The target was a DUF3368 domain-containing protein.

Target sequence: MEGCRDSWSLAKKDDGRIKKAEYIRIRRTSYNGRYQICIRLNTKVMIGIINSSPLIYLSKIGALPFLPKLFIECYTTLIVKEEVLSDEKEPEFYVLKESFSSWLSIKEPTNQQLVKRLKELNIHTGEASVIALAKELQDKSDEIVMIIDDLAAREIARTLDLKVTGTIGVLIKSLYLKFITEEKCKNFLHILVENTTFRISAALFSKILKEIEKIHDKS

Starting binder sequence: DRVKDEVLALRRKEMLEEYGATEEQVRRFADIFLILNLDVSDPKVLYRNLRRQARGYVSFVKNKDEL

Backbone model:
Amino acid sequence: MEGCRDSWSLAKKDDGRIKKAEYIRIRRTSYNGRYQICIRLNTKVMIGIINSSPLIYLSKIGALPFLPKLFIECYTTLIVKEEVLSDEKEPEFYVLKESFSSWLSIKEPTNQQLVKRLKELNIHTGEASVIALAKELQDKSDEIVMIIDDLAAREIARTLDLKVTGTIGVLIKSLYLKFITEEKCKNFLHILVENTTFRISAALFSKILKEIEKIHDKS
Amino acid sequence: DRVKDEVLALRRKEMLEEYGATEEQVRRFADIFLILNLDVSDPKVLYRNLRRQARGYVSFVKNKDEL
């Protein structure tokens, strides 16, 4: 009864950061292998490590501000910053530039040998840098989630036992935590597919829309 | 090298039989594992890495639609 209300309200009232262990309630077990949003709620600090693609697409659709609401700290690397700020003519340039002056911090991986080895696995330097940073923080026992879209990069990150989500996962987490309504979440998804170069198969898009309806109906 | 190949052969059976991985997936994992562990010489560390990384890889292929 009040358990759901208490968990969610405390996290939201506390500055918009998520602090309560009640993230467990938004976790759907993977026993049937369907979409699983695994967020463990406790008093631990969760850090988001964000690659170029989610930064670009979340900013293009107007959803970038949900990143600092979902994570207590948001990091990326210098190479990613240079990439996402490479074209001043992009409409999202100034939103991203402002984010780097506010909530989006730069951290560099110290293990450059790992960065070099990761690049040998056919991923871009930016992806290699954020994976190396994430692995370094995980080794220091930080609770981290990578926000990364590229399938090859996600393959490597998951092989390193790193938690990953992507652009769409940020929207789904925002819906589940009631930062946005189902209607807004669907609207963000339609903008993403129709007004950007973000790629998603029609079959996966349909599955995501159905999952959104299930999540909201059971709030 | 030969030690890494022998370690991978032991894990290959588990991936195929218990996790349902395909032969192509086992080969892809082996390529990733060898590059990720190129500078690891301690067999205890190598076996630990093999367990964690094989589990992580299998989890990825079984949940590739994960958001």

All structures and outcomes described here were computed, and none was measured.

Predicted affinity for the binder variant carrying R28->Y, L36->E and E66->L fell far below that of the starting design, which remained the baseline. In that design, binder R28 and E66 formed salt bridges with target E155 and R158, respectively, and binder L36 rested against target L160. The variant could not be placed reliably on the target. A carboxylate beside a leucine would be an unfavorable pairing, but its cost could not be separated from the removal of the salt bridges.

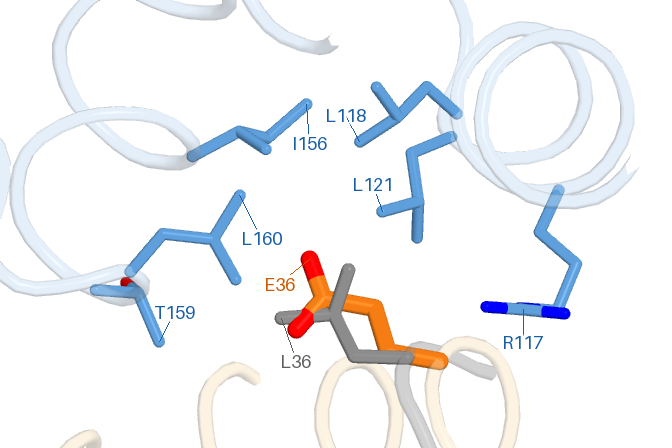
L36->E is overlaid on the baseline pose, with the old side chain in gray, the new one in orange and target residues, including L118, L121 and L160, in blue. Dashes in these pictures mark polar contacts in a single prediction; a bond that most other predictions lack is treated as absent in the text.

For E66->S alone, the prediction was no real difference, and the baseline stood. Serine in this binder loop gave up the salt bridge with target R158 but kept the backbone hydrogen bond to target R154. The charge pair therefore seemed to contribute little, as is common where water competes for both partners.

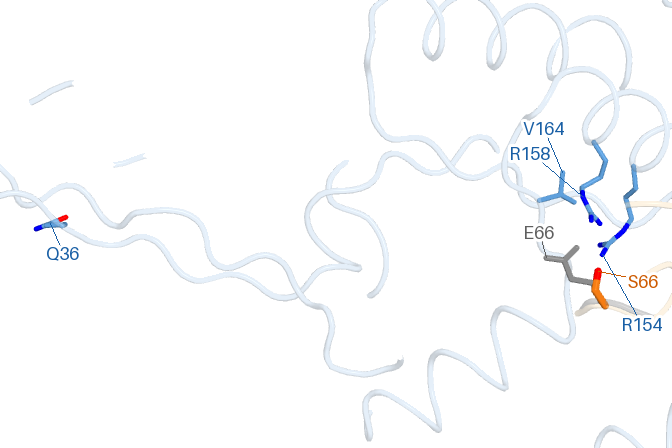
E66->S is shown with target Q36, R154, R158 and V164.

Scoring of I32->H, R52->K and E66->R against the target placed the variant below the baseline. In the binder's second helix, I32 had lain against target L121, E155 and T159, whereas histidine met L121 and I156. Binder K52 lost the arginine's salt bridge to target D161, and binder R66 kept only the backbone bond to target R154. A new hydrogen bond from binder Y57 to target E155 did not compensate. A polar ring may have suited the largely aliphatic patch less well than isoleucine, although that mutation was not tested alone.

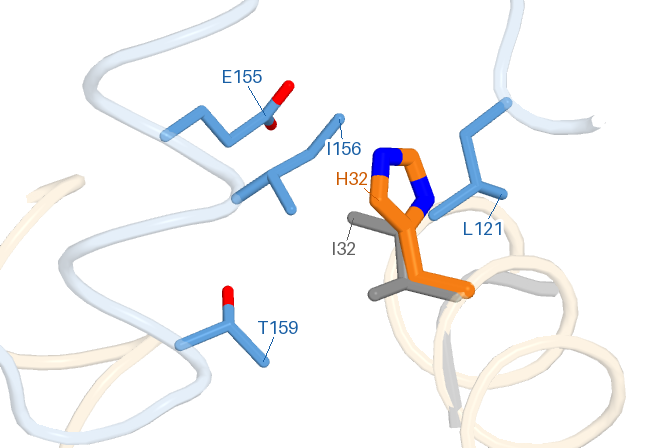
I32->H is shown with target L121, E155, I156 and T159.

With I35->Y, R52->H and S59->Q, predicted affinity went down, and the baseline was kept. Binder I35 had packed against target R117 and L121; tyrosine lay against E120 and L121 and made a backbone hydrogen bond to R117. In the binder's third helix, H52 only grazed target T159 and D161, and Q59 lost the serine's hydrogen bond to target R158. The missing polar contacts or the bulk of the tyrosine could each have contributed.

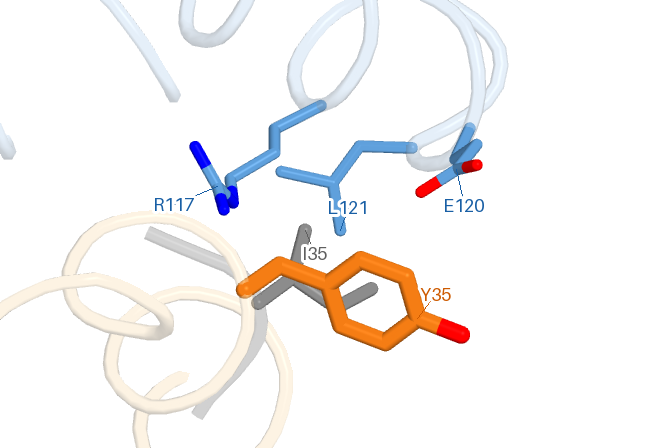
I35->Y is shown beside target R117, E120 and L121.

For S59->Y, D65->M and E66->W, the computed verdict was worse, and none was retained. Binder Y59 leaned on target R158 in place of the serine's hydrogen bond. The backbone bond to target R154 passed from binder position 66 to M65, while W66 met target L204 and had no salt bridge to R158. The binder's terminal L67 also lost its backbone bond to target G166 and its contact with target I208. Together these changes suggested that the tail had slipped out of register.

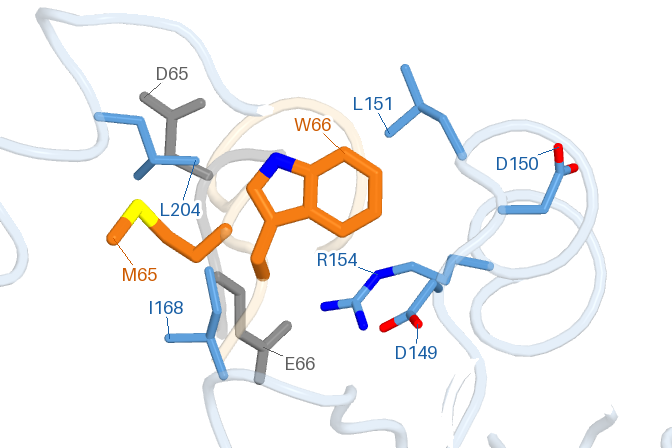
E66->W and D65->M are shown near target L151, R154, I168 and L204, with the old binder laid onto the new pose.

Scoring of L38->K placed it above the baseline, and it became the new baseline. Like the leucine before it, this binder loop lysine lay against target R117, although it now brought like charges together. Elsewhere, binder I32 gained contact with target I156, and binder D39 with target Q113. The lysine's own contacts did not explain the gain, which may have come from closer seating of the surrounding residues.

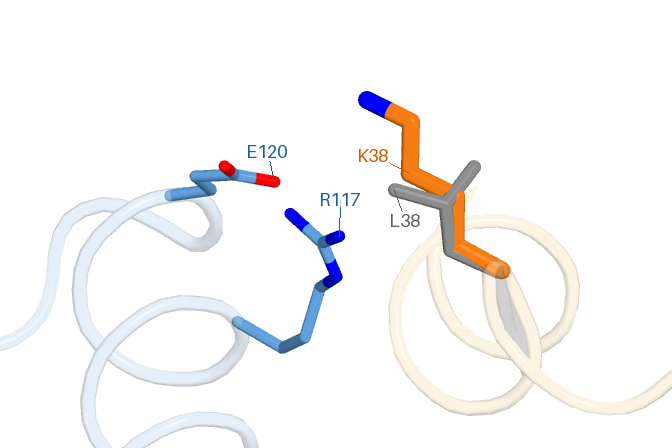
L38->K is shown with target R117 and E120.

Predicted affinity for the I35->P, Y57->L and E66->V variant dropped sharply, and it was set aside. No dependable bound arrangement emerged. In the baseline, binder I35 had covered target R117 and L121, binder Y57 had rested on target E155, and binder E66 had engaged target R154 and R158. Proline lacks the amide hydrogen that a helix uses and could have distorted the second helix, but the other mutations may have shared the responsibility.

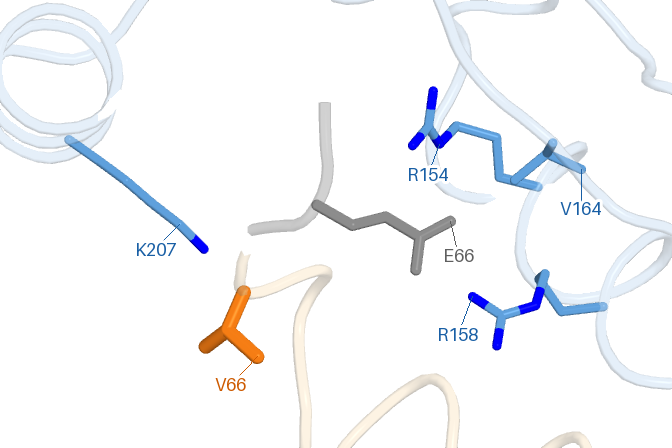
E66->V is overlaid on the baseline pose near target R154, R158, V164 and K207.

For K38->E, S59->D and F60->R, the prediction was far worse, leaving the baseline in place. Binder F60 had nestled among target L151, R154, E155 and R158, with binder S59 hydrogen-bonded to R158 and binder K38 beside target R117. The variant's position on the target was too uncertain for contacts to be assigned. An arginine set between target arginines would plausibly be repelled, though the accompanying mutations obscured its share of the loss.

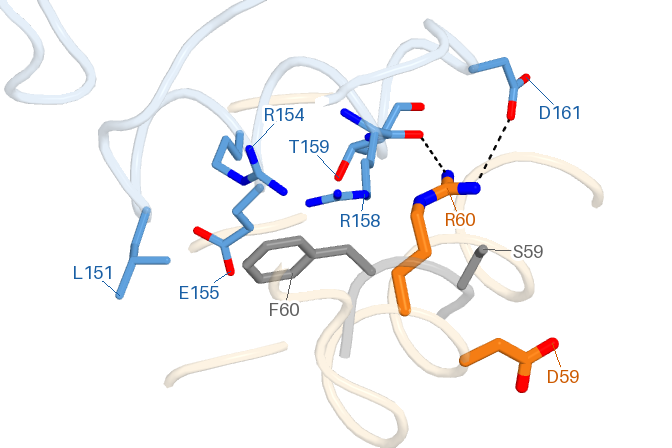
F60->R and S59->D are shown with target L151, R154, E155 and R158.

Scoring of D65->G left it level with the baseline, so the aspartate stayed. Binder D65 had contacted target K207 and made a backbone hydrogen bond to it, whereas glycine merely brushed target L204. The contacts of this loop residue thus appeared dispensable.

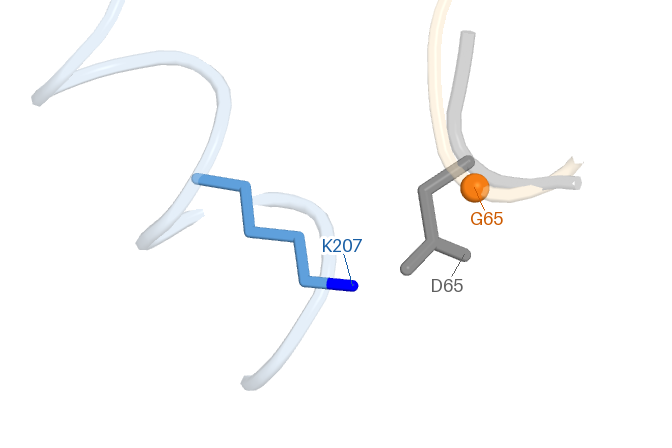
D65->G is shown beside target K207.

Predicted affinity for D31->H stayed about the same, and the variant was not adopted. Binder D31, in the second helix, had no persistent partner on the target, and histidine only just reached target L121. So marginal a contact was consistent with the lack of effect.

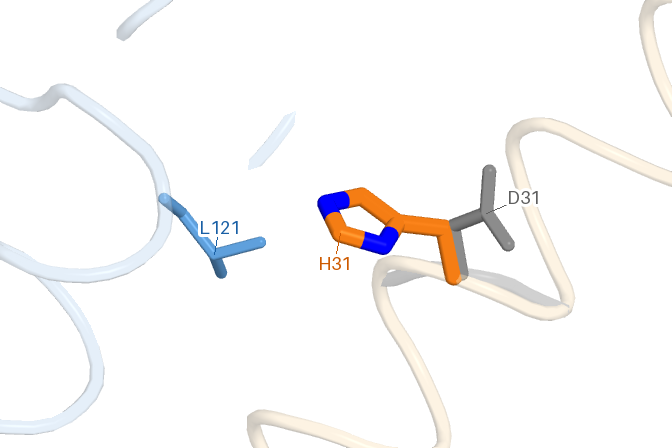
D31->H is shown beside target L121.

For Y19->D, D31->H and R52->I together, the computed verdict was better, and all three entered the baseline. Binder position 19, in the first helix, made no lasting target contact before or after, and H31 again skimmed target L121. Binder R52 had by this stage only grazed target T159, whereas isoleucine packed against target D161. Binder K38 also gained a salt bridge with target E120. Since D31->H alone had been neutral, the benefit probably arose from the other mutations or from the combination.

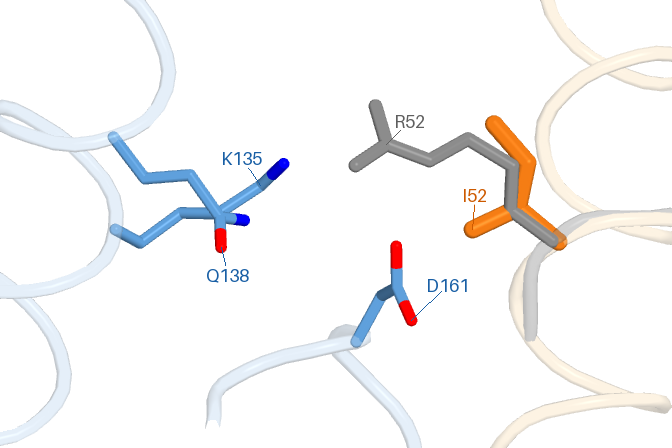
R52->I is shown with target K135, Q138 and D161.

Scoring of F29->Y, Q53->D and F60->M put the variant far below the baseline, which was retained. Binder Y29 kept the phenylalanine's contact with target T159, but binder D53 largely lost the glutamine's hold on that residue. Binder M60 still touched target E155 and R158 but no longer reached L151 or R154. Added contact between binder L36 and target L118 did not rescue the variant. Thinner packing along the third helix was a likely cause, with the contribution of each mutation unresolved.

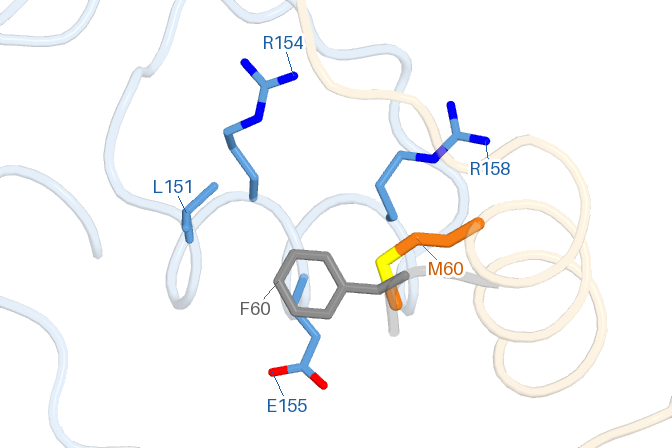
F60->M is shown among target L151, R154, E155 and R158.

With H31->I, Q53->T and F60->K, predicted affinity fell steeply, and the baseline again stood. The modelling gave no trustworthy complex. Binder H31 had been peripheral, whereas Q53 had rested on target T159 and F60 had spanned the target patch from L151 to R158. Every replacement of F60 had now accompanied a large loss. This suggested a need for its flat, uncharged ring against the aliphatic stems of the target's side chains, although other mutations were always present.

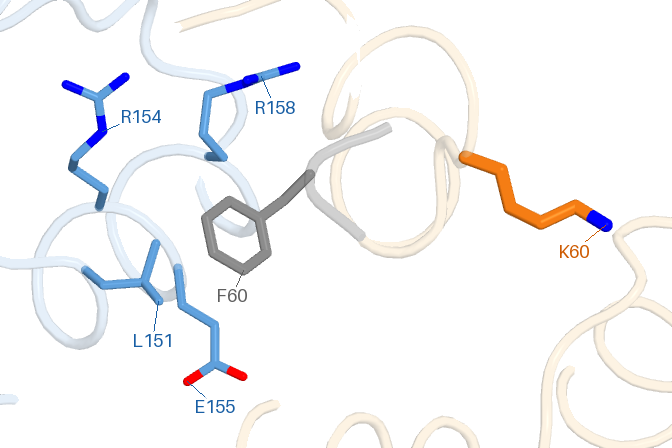
F60->K is overlaid on the baseline pose among target L151, R154, E155 and R158.

For Y57->Q, the prediction was worse, and tyrosine was kept. Its ring, on the binder's third helix, had lain against target E155, while glutamine found no stable partner. Binder F29 lost contact with target T159, binder K38 its salt bridge with target E120, and binder D39 its contact with target Q113. A new salt bridge from binder R55 to target D161 and extra packing of binder L67 against target L204 and E211 did not make up the difference. The ring apparently helped set the position of the wider interface.

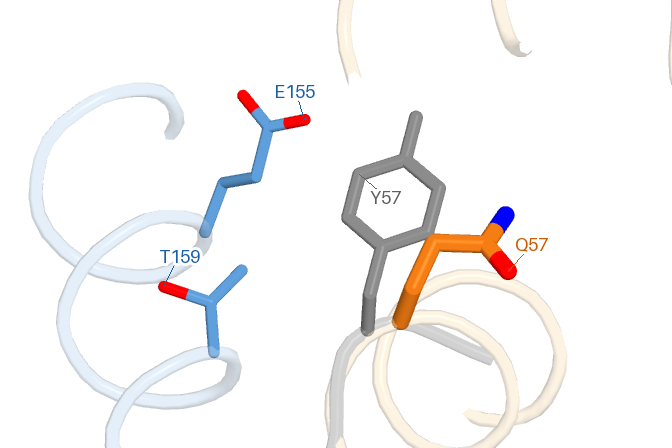
Y57->Q is shown with target E155 and T159.

Scoring of D65->G on the current baseline placed the two level, and the mutation was not carried forward. Binder D65 had rested against target K207, and glycine made only glancing contact with target L204 and K207. The same result in two backgrounds strengthened the inference that this side chain mattered little.

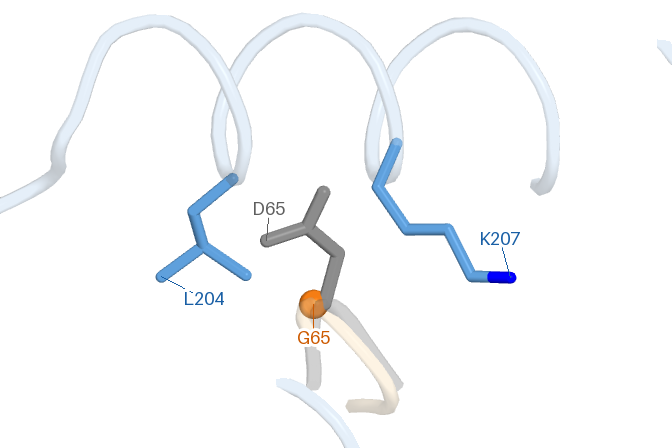
D65->G is shown with target L204 and K207.

Predicted affinity for the L50->G variant went up, making it the new baseline. Neither leucine nor glycine at this position in the binder's third helix held any steady contact with the target, so the contacts did not explain the result. An indirect effect on how the helices settled was possible, but glycine usually destabilizes a helix, and no general rule followed.

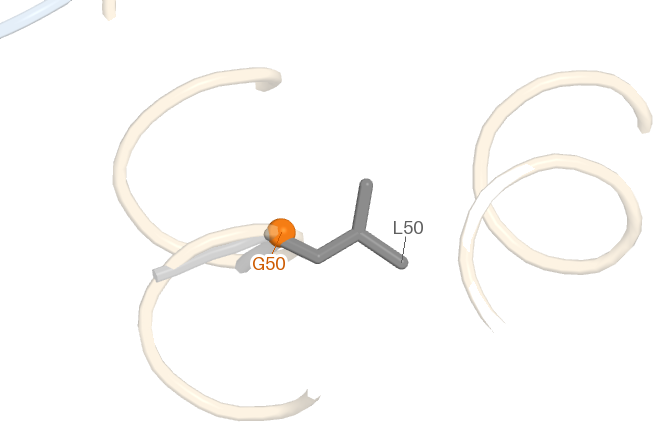
L50->G is shown on the binder, with no target residue near enough to be drawn.

For R28->N, the computed verdict was no appreciable difference, and arginine remained. In the binder's second helix, R28 had both packed against target E155 and formed a salt bridge with it. Asparagine offered the same glutamate a hydrogen bond, which suggested that a neutral polar partner served about as well as a charged one.

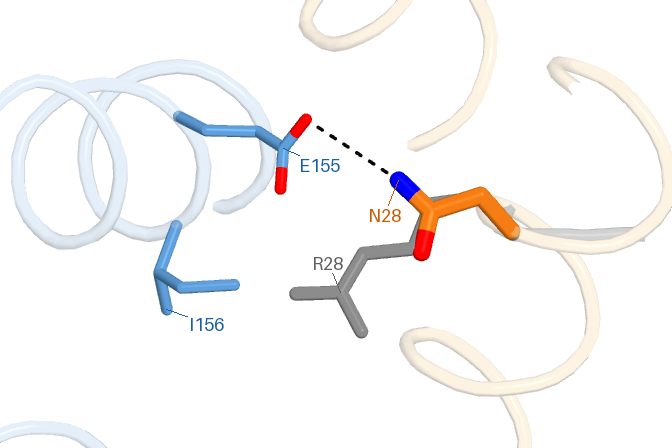
R28->N is shown with target E155 and I156.

The best design overall carried Y19->D, D31->H, L38->K, L50->G and R52->I. It ranked far above the starting design in the predictions, and its interface was modelled with confidence.

Final binder sequence: DRVKDEVLALRRKEMLEEDGATEEQVRRFAHIFLILNKDVSDPKVLYRNGRIQARGYVSFVKNKDEL

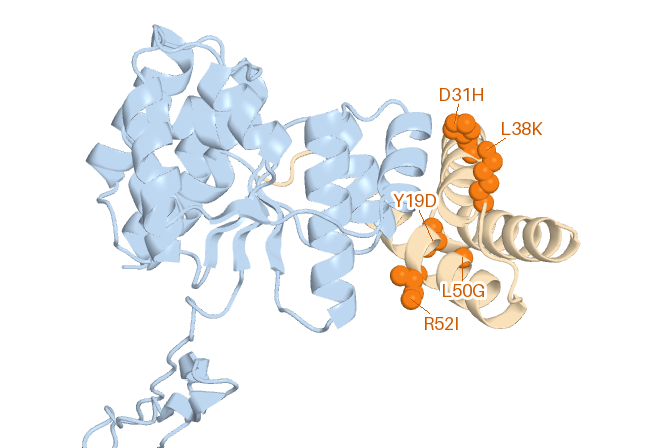
The whole final complex is shown with the target in pale blue, the binder in pale orange and the side chains that differ from the start as orange spheres.

Taken together, the predictions favored aliphatic side chains on the binder's second helix, where I32, I35 and L36 covered the target surface around L121, I156 and L160. On the third helix they favored aromatic rings, with F60 among target L151, R154, E155 and R158, and Y57 against target E155 and T159. Of these binder residues, only Y57 was tested alone. Beside them, the best design kept Q53 against target T159 and a small hydrogen-bonding S59 at target R158, and placed I52 against target D161.

In the binder's loops, the favored arrangement paired K38 with target E120 and D39 with target R117. The terminal L67 made backbone hydrogen bonds to target T165, G166 and G169 and laid its side chain against target I168 and I208. By contrast, the charges of binder R28, D65 and E66 could each be removed at little predicted cost.

The predictions disfavored glutamine in place of binder Y57. On the weaker evidence of combined mutations, they also argued against charged or flexible replacements for F60, polar or charged residues at binder positions 32 and 36, proline within the second helix, and bulky hydrophobic residues just ahead of L67.